Recognition of a bacterial peptidase M15A domain by an antibody Fv

The surface covered by this antibody consisted mostly of loops, where basic side chains lay among hydrophobic patches and exposed backbone. It belonged to a bacterial peptidase M15A C-terminal domain-containing protein.

Target sequence: MYKYFKESELKNLDPKLCKMLDKARGFASVPFKITSGYRTPEKNKDVGGVKDSSHTQGLAVDLLVRDSTSGGKILLGLAKAGFKRFGFYKDGHIHVDIDKEKPSPCYWIK

Starting Fv: VH: EVQLVESGGGLVQPGGSLRLSCAASGFDFSWANMHWVRQAPGKGLEWVASIIVHDAFTYYADSVKGRFTISADTSKNTAYLQMNSLRAEDTAVYYCARESEDGSIRLDYWGQGTLVTVSS VL: DIQMTQSPSSLSASVGDRVTITCRASQSVYIYLAWYQQKPGKAPKLLIYSATTLQSGVPSRFSGSRSGTDFTLTISSLQPEDFATYYCQQVYSYPYTFGQGTKVEIK

Predicted starting complex, target first:
Amino acid sequence: MYKYFKESELKNLDPKLCKMLDKARGFASVPFKITSGYRTPEKNKDVGGVKDSSHTQGLAVDLLVRDSTSGGKILLGLAKAGFKRFGFYKDGHIHVDIDKEKPSPCYWIK
Amino acid sequence: EVQLVESGGGLVQPGGSLRLSCAASGFDFSWANMHWVRQAPGKGLEWVASIIVHDAFTYYADSVKGRFTISADTSKNTAYLQMNSLRAEDTAVYYCARESEDGSIRLDYWGQGTLVTVSS
Amino acid sequence: DIQMTQSPSSLSASVGDRVTITCRASQSVYIYLAWYQQKPGKAPKLLIYSATTLQSGVPSRFSGSRSGTDFTLTISSLQPEDFATYYCQQVYSYPYTFGQGTKVEIK
């Protein structure tokens, strides 16, 4: 069981990812809104995700960023919890994943 | 079946106080995001406040900051709106609403509303 | 604060007409926009969320679209029960502001 997330929010996600998210939320001291977690390959294609997306393996989440200050707190909390892969998207979210098959540490802007 | 029932509305003088209640059932209230939305007579909808019940984070419209306090009691499955220093412009029907439980954001269930009248 | 500007403020239409209501955000809200219907004396009812997604149980004649910061609610063939006031609400950033509403009257 996790302190800051209902189990339905974390459905089909890797347990290590879930534990890290819970820690990150604690460090950030602001709400986390998961806008995307696990995606079937079909749903991933529908939303324009890449074929080998970490979302299709339950290794990634997208978190809503509502403003620059809360986004900064979210980012710092994620980093303190050990996340090393960050995607920054102009549609108002931060992507993080624990995908061991991809370059780390890194960030990208889309 | 999701149900939200507001109560506590009434007539109050300017400068007075009221506490509104929103009794909730049919969902896990402790994990809910709850909202108050008001509508002045003949006017549009105005978002007033919200609470993330589990985390106790609260948010307010500028028009009510410092005067209104949203809270929740998970043992009673009830959200509250404490309204202090009431003004004539606070006269409205006050609705409570639930935010959706999935990754989307929407107010998917509403109560019937409770009328607050602020008048001398 | 993000201001939501709805137009028109009111309209009259006949049964069967295509009705279009627009809502403009003062800054980007991405897809975080909902549409509500409200009949006199009743609480609002959710119609559309995430800009384009139809809420369960809502008739398919209702649809939503987005172009940048411009959002549109369309009723493809107006029915007598669609007499109501319609509101948009952005749900991206607090405060979760509503548009001022559009009153739809049936001739």
């Amino acid at each position: 069981m996790y302190k800051y997330f209902k189990e339905s929010e974390l459905k089909n996600l890797d347990p290590k990812l879930c534990k890290m998210l819970d820690k990150a939320r604690g460090f950030a001291s602001v709400p986390f809104k998961i806008t995307s977690g696990y995606r079937t390959p079909e749903k991933n294609k529908d939303v324009g995700g890449v074929k080998d997306s970490s979302h299709t393996q339950g290794l990634a989440v997208d978190l809503l960023v509502r403003d620059s200050t809360s986004g900064g707190k979210i980012l710092l909390g994620l980093a303190k919890a050990g996340f090393k892969r960050f995607g920054f998207y102009k549609d108002g979210h931060i992507h993080v994943d624990i995908d061991k098959e991809k370059p780390s540490p890194c960030y990208w802007i889309k | 079946e999701v149900q939200l029932v507001e109560s506590g509305g009434g007539l109050v003088q300017p400068g007075g106080s009221l506490r509104l209640s929103c009794a909730a059932s049919g969902f896990d209230f402790s994990w809910a995001n709850m909202h108050w939305v008001r509508q002045a007579p003949g006017k549009g909808l105005e978002w007033v406040a919200s609470i993330i019940v589990h985390d106790a984070f609260t948010y307010y419209a500028d028009s009510v900051k410092g005067r209104f306090t949203i809270s929740a009691d998970t043992s009673k499955n009830t959200a509250y709106l404490q309204m202090n220093s009431l003004r004539a412009e606070d006269t409205a029907v006050y609705y409570c609403a639930r935010e959706s439980e999935d990754g989307s954001i929407r107010l998917d269930y509403w109560g019937q509303g409770t009328l607050v009248t602020v008048s001398s | 604060d993000i201001q939501m500007t709805q137009s028109p403020s009111s309209l009259s239409a006949s049964v069967g007409d295509r009705v279009t209501i627009t809502c403009r955000a003062s800054q980007s809200v991405y897809i975080y926009l909902a549409w509500y219907q409200q009949k006199p004396g009743k609480a609002p009812k959710l119609l559309i969320y995430s800009a384009t997604t139809l809420q369960s149980g809502v008739p398919s004649r209702f649809s939503g679209s987005r172009s940048g910061t411009d959002f549109t609610l369309t009723i493809s063939s107006l029915q007598p029960e669609d007499f109501a006031t319609y509101y948009c609400q952005q749900v991206y950033s607090y405060p979760y502001t509503f548009g001022q509403g559009t009153k739809v009257e049936i001739k």

Residues were numbered sequentially along each chain, without an antibody numbering scheme. All structures and outcomes were computational predictions, untested by experiment. Each variant was built on, and compared with, the parent sequence, meaning the best design up to that point.

Variant 1. Heavy-chain W31→Y / light-chain Y92→K lowered predicted affinity. In CDR-H1, tryptophan had covered target Y4, F5 and K6, whereas the smaller tyrosine covered only K6. In CDR-L3, lysine kept the hydrogen bonds to target V65 and R66 but stopped packing against them. Reduced burial was a plausible cause, though neither mutation was isolated.

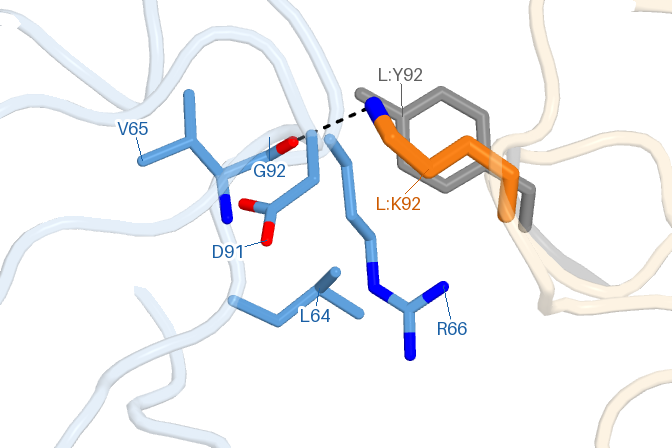
Light-chain Y92→K near target L64, V65 and R66, with the old side chain gray, the new one orange and target residues blue. Each close-up shows one of several predicted models, with close polar atoms joined by dashes; the discussion ignores those that don't recur across predictions.

Variant 2. With heavy-chain W31→V / light-chain Y32→Q, the Fv was far less likely to bind, by the model. No reliable complex emerged. Valine probably could not span the target Y4–K6 patch, and polar glutamine may have poorly replaced the CDR-L1 ring against target L64.

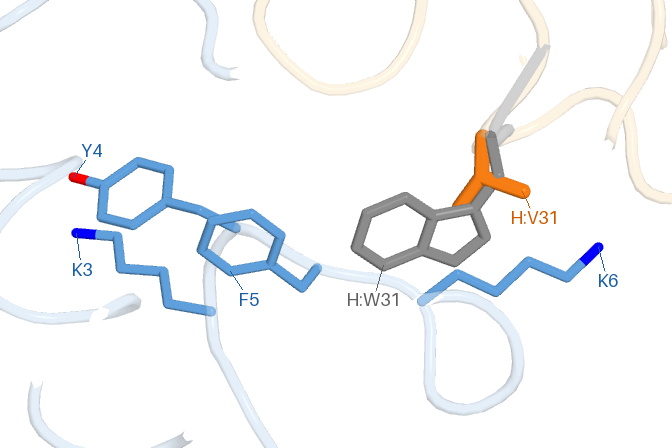
Heavy-chain W31→V laid onto the parent pose, beside target Y4, F5 and K6.

Variant 3. Light-chain Y32→E / Y94→W was predicted to be severely damaging. The binding mode became uncertain. The tyrosines had rested on target L64 and R66 respectively, so a carboxylate beside leucine, a bulkier ring beside arginine, or both could have been responsible.

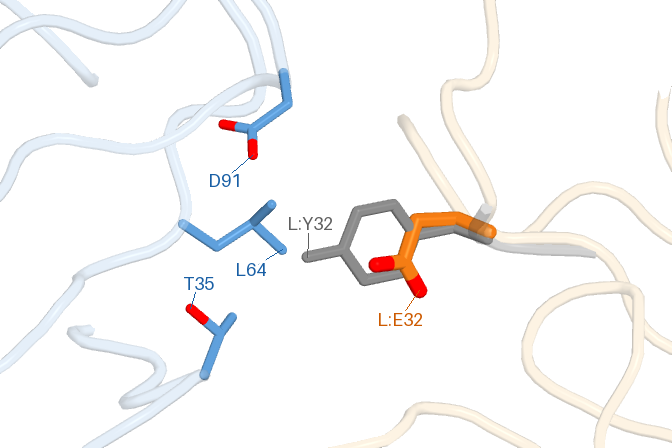
Light-chain Y32→E laid onto the parent pose, near target T35, L64 and D91.

Variant 4. Predicted affinity rose with light-chain Y92→K / Y96→W, which became the parent sequence. Lysine retained the hydrogen bonds at position 92, while tryptophan lost tyrosine's hydrogen bond to target R66 and only grazed it. The benefit may have arisen nearby, since light-chain V91 and S93 gained backbone-mediated hydrogen bonds to R66, and heavy-chain D28 formed a salt bridge with target K6.

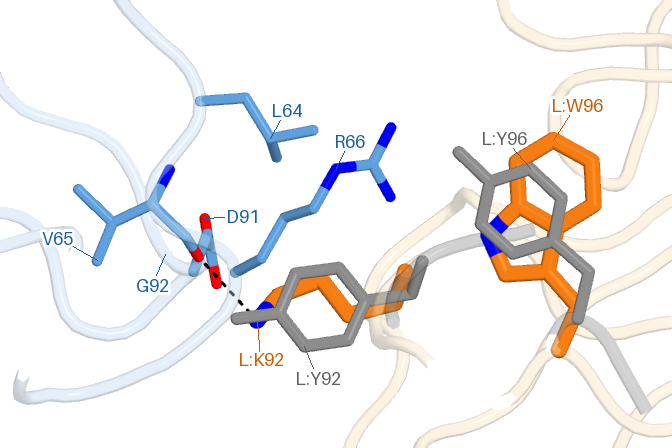
Light-chain Y92→K / Y96→W around target L64, V65 and R66.

Variant 5. The modelled interface deteriorated sharply with light-chain K92→W / Y94→Q. The Fv could no longer be placed with confidence. Glutamine removed a ring from target R66, and tryptophan may have crowded the hydrogen bonds to target V65 and R66.

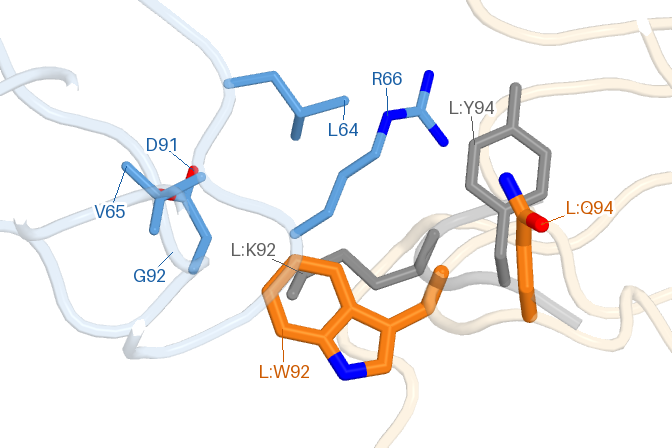
Light-chain K92→W / Y94→Q near target V65 and R66.

Variant 6. Heavy-chain N33→D / light-chain W96→Y left predicted affinity essentially unchanged, and the parent stayed. Aspartate, replacing an asparagine without steady contacts, paired with target K33, and tyrosine restored packing and a hydrogen bond to target R66. Loss of the salt bridge from heavy-chain D28 to target K6 may have offset these gains.

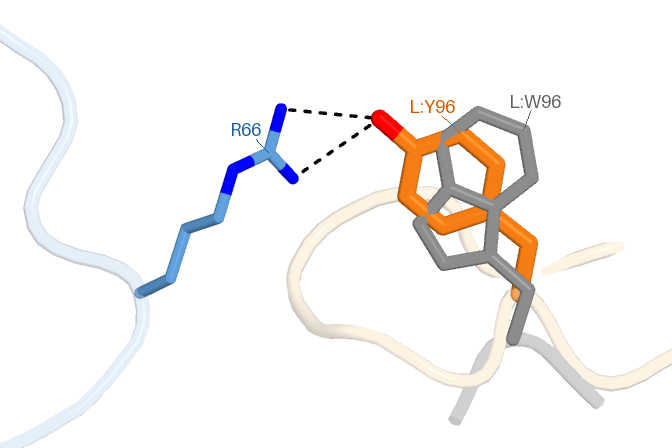
Light-chain W96→Y beside target R66.

Variant 7. Heavy-chain I52→M / H54→D was expected to reduce affinity greatly. No dependable pose was found. In CDR-H2, isoleucine had packed against target P31, and histidine had brushed target K3 and Y4. A more flexible side chain or a new charge may have disturbed this fit.

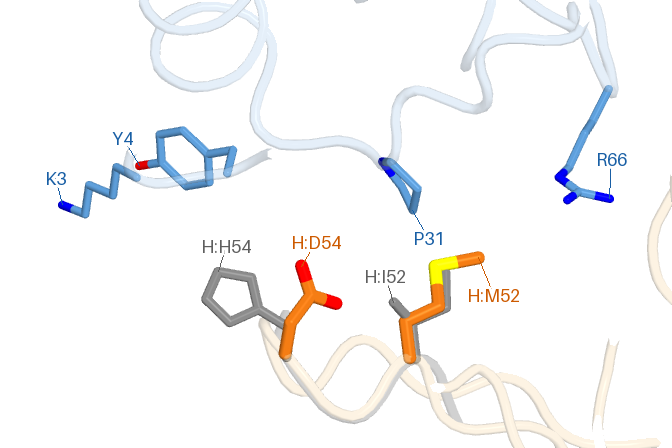
Heavy-chain I52→M / H54→D near target K3, Y4 and P31.

Variant 8. The modelled interface improved with heavy-chain F57→W / G103→W, and both mutations were carried forward. W57 kept phenylalanine's packing on target S29, V30 and P31, though not R25. In CDR-H3, glycine had scarcely reached the target, but W103 lay across target I34–G37 and hydrogen-bonded to the backbone of target E9. Heavy-chain S104 also gained a bond to target K33, and light-chain Y32 reached target T35. The newly covered surface suggested, without proving, that position 103 contributed most.

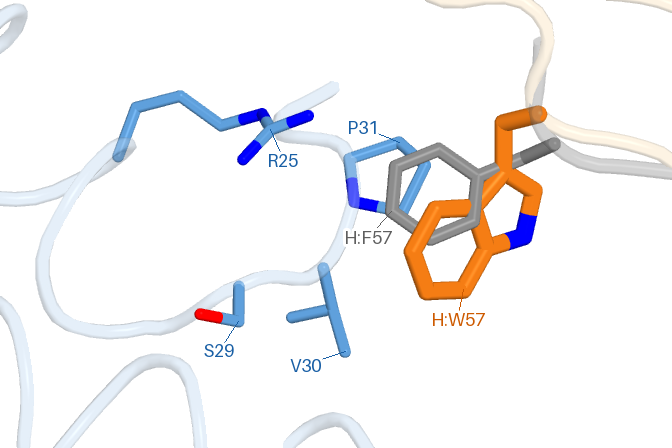
Heavy-chain F57→W near target R25, S29, V30 and P31.

Variant 9. Predicted affinity fell with heavy-chain I52→L / D55→S. Leucine still packed against target P31, but short, neutral serine could not maintain aspartate's salt bridge with target R25. That loss was the likelier cause, although heavy-chain W57 also lost contact with target S29.

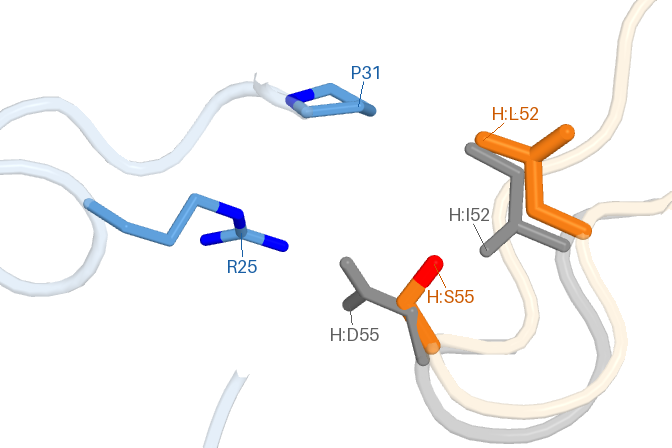
Heavy-chain I52→L / D55→S beside target P31 and R25.

Variant 10. Light-chain Y32→H / K92→R was predicted to be tolerated, without displacing the parent. Histidine kept a ring against target L64 but lost T35. Arginine reproduced lysine's hydrogen bonds to target V65 and R66, suggesting that the two long, basic residues served similarly.

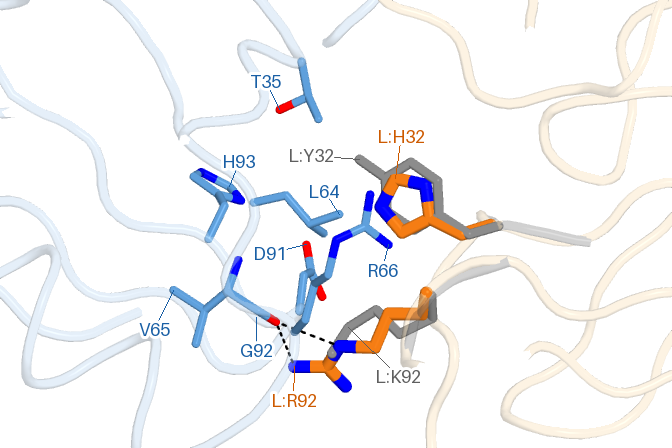
Light-chain Y32→H / K92→R near target T35, L64, V65 and R66.

Variant 11. Heavy-chain A32→S made no appreciable difference to predicted affinity and was not retained. Neither small residue made a steady contact with the target.

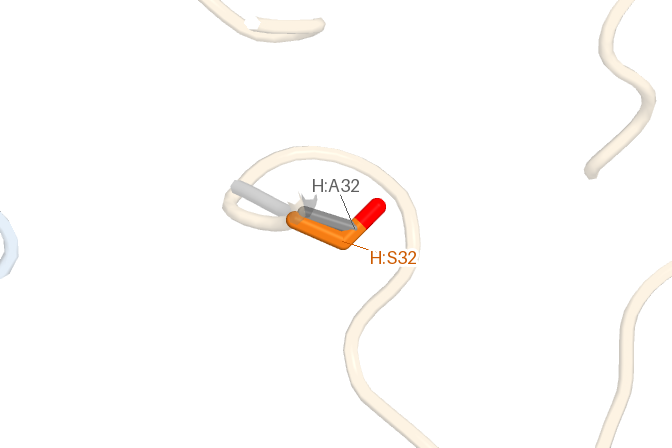
Heavy-chain A32→S, with no target residue close enough to draw.

Variant 12. Light-chain V91→T made the Fv less likely to bind, by the model. The backbone hydrogen bond to target R66 survived, but heavy-chain S104 lost its bond to target K33, and light-chain Y32 left target T35. Exchanging a methyl for a hydroxyl may have unsettled the neighboring loops.

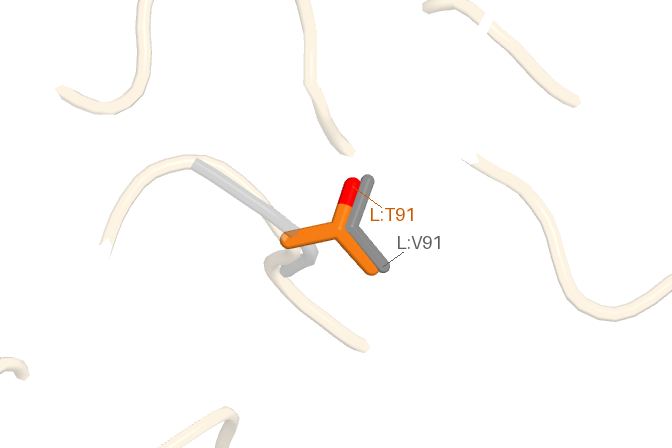
Light-chain V91→T, with no target residue close enough to draw.

Variant 13. A large fall in predicted affinity followed heavy-chain Y59→R / S104→Q. Tyrosine's slight contact with target P31 and serine's backbone hydrogen bond to target K33 both disappeared, and heavy-chain W57 lost target S29. The longer glutamine may have distorted CDR-H3, though the two effects could not be separated.

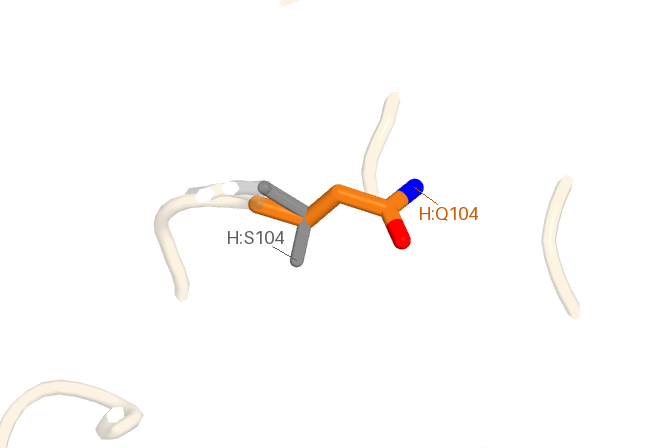
Heavy-chain S104→Q, with no target residue close enough to draw.

Variant 14. Heavy-chain D28→I / I105→L was predicted to be highly damaging. The model gave no trustworthy complex. Isoleucine at 28 could not form the salt bridge with target K6, and leucine altered the branching of a side chain that had packed against target K33.

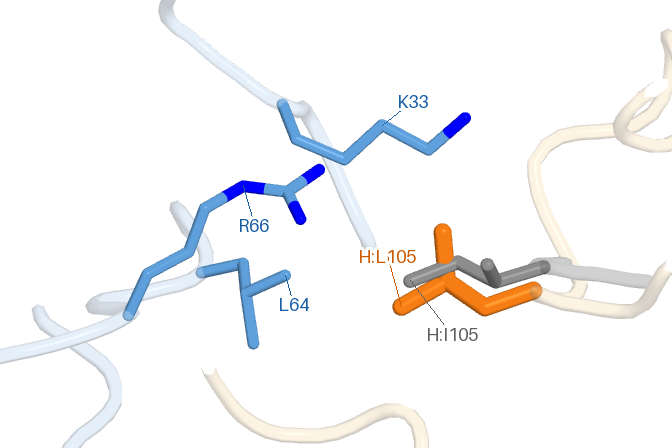
Heavy-chain I105→L near target K33, L64 and R66.

Variant 15. Heavy-chain Y59→V alone was expected to reduce affinity. Tyrosine had only grazed target P31, yet with valine, which made no steady contact, heavy-chain W57 lost target S29 and V30. Together with variant 13, this suggested that Y59 held the tryptophan in place.

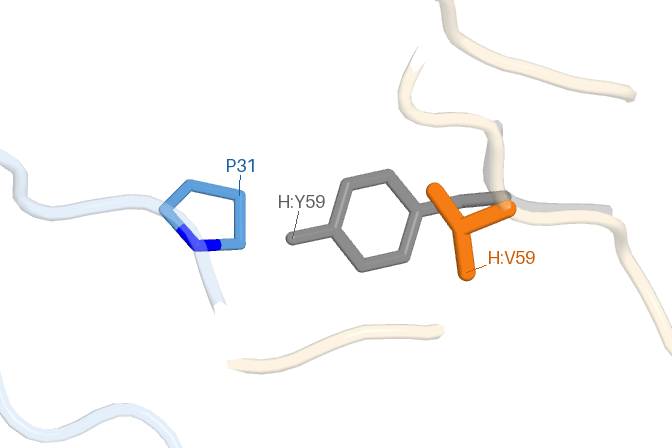
Heavy-chain Y59→V near target P31.

Variant 16. Heavy-chain W103→Y was predicted to be advantageous and was adopted. Tyrosine preserved the hydrogen bond to the backbone of target E9 and the packing on target I34–G37, and additionally packed against E9. Heavy-chain D28 also gained packing on target K6. The narrower ring, tipped with a hydroxyl, apparently fitted better.

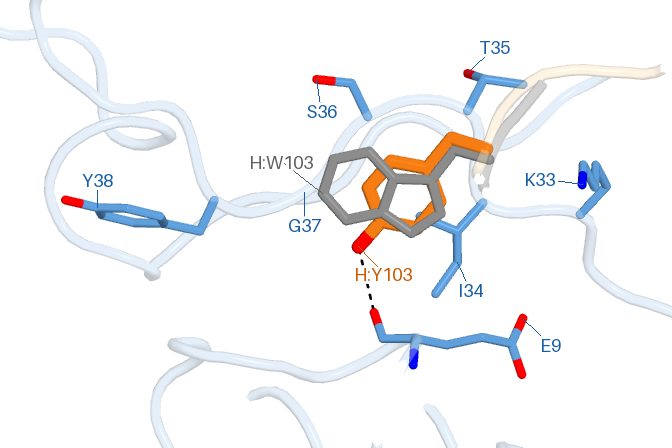
Heavy-chain W103→Y beside target E9 and I34–G37.

Variant 16 was the best design overall, with a confidently modelled interface and far higher predicted affinity than the start. It carried heavy-chain F57→W / G103→Y and light-chain Y92→K / Y96→W.

Final Fv: VH: EVQLVESGGGLVQPGGSLRLSCAASGFDFSWANMHWVRQAPGKGLEWVASIIVHDAWTYYADSVKGRFTISADTSKNTAYLQMNSLRAEDTAVYYCARESEDYSIRLDYWGQGTLVTVSS VL: DIQMTQSPSSLSASVGDRVTITCRASQSVYIYLAWYQQKPGKAPKLLIYSATTLQSGVPSRFSGSRSGTDFTLTISSLQPEDFATYYCQQVKSYPWTFGQGTKVEIK

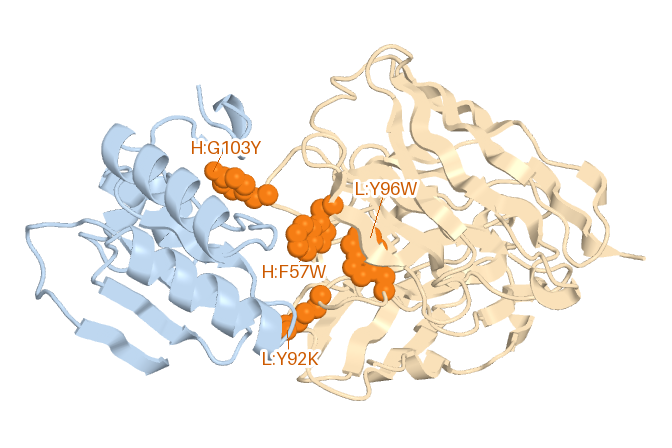
The final complex, with the target pale blue, the binder pale orange and side chains that differ from the start as orange spheres.

The predictions favored aromatic cover for this target's loops. The clearest case was heavy-chain 103, where tyrosine, ahead of tryptophan, covered target I34–G37 and bonded to the E9 backbone. Heavy-chain W31 covered target Y4–K6, and heavy-chain W57, apparently supported by Y59, covered target S29–P31. Rings at light-chain 32 and 94 met target L64 and R66.

Acidic residues at heavy-chain 28, 55 and 99 complemented target K6, R25 and K33, although a further salt bridge to K33 brought no net gain in the pair tested. Backbone-mediated hydrogen bonds joined heavy-chain D102 and S104 to target K33, and light-chain 91–93 to target V65 and R66, with lysine or arginine accepted at light-chain 92.

The model disfavored valine at heavy-chain 59 and threonine at light-chain 91, both positions that seemed to support their neighbors. On the weaker evidence of paired mutations, it also argued against shrinking heavy-chain W31, enlarging heavy-chain S104, removing the charge of heavy-chain D28 or D55, and putting non-aromatic polar residues at light-chain 32 or 94.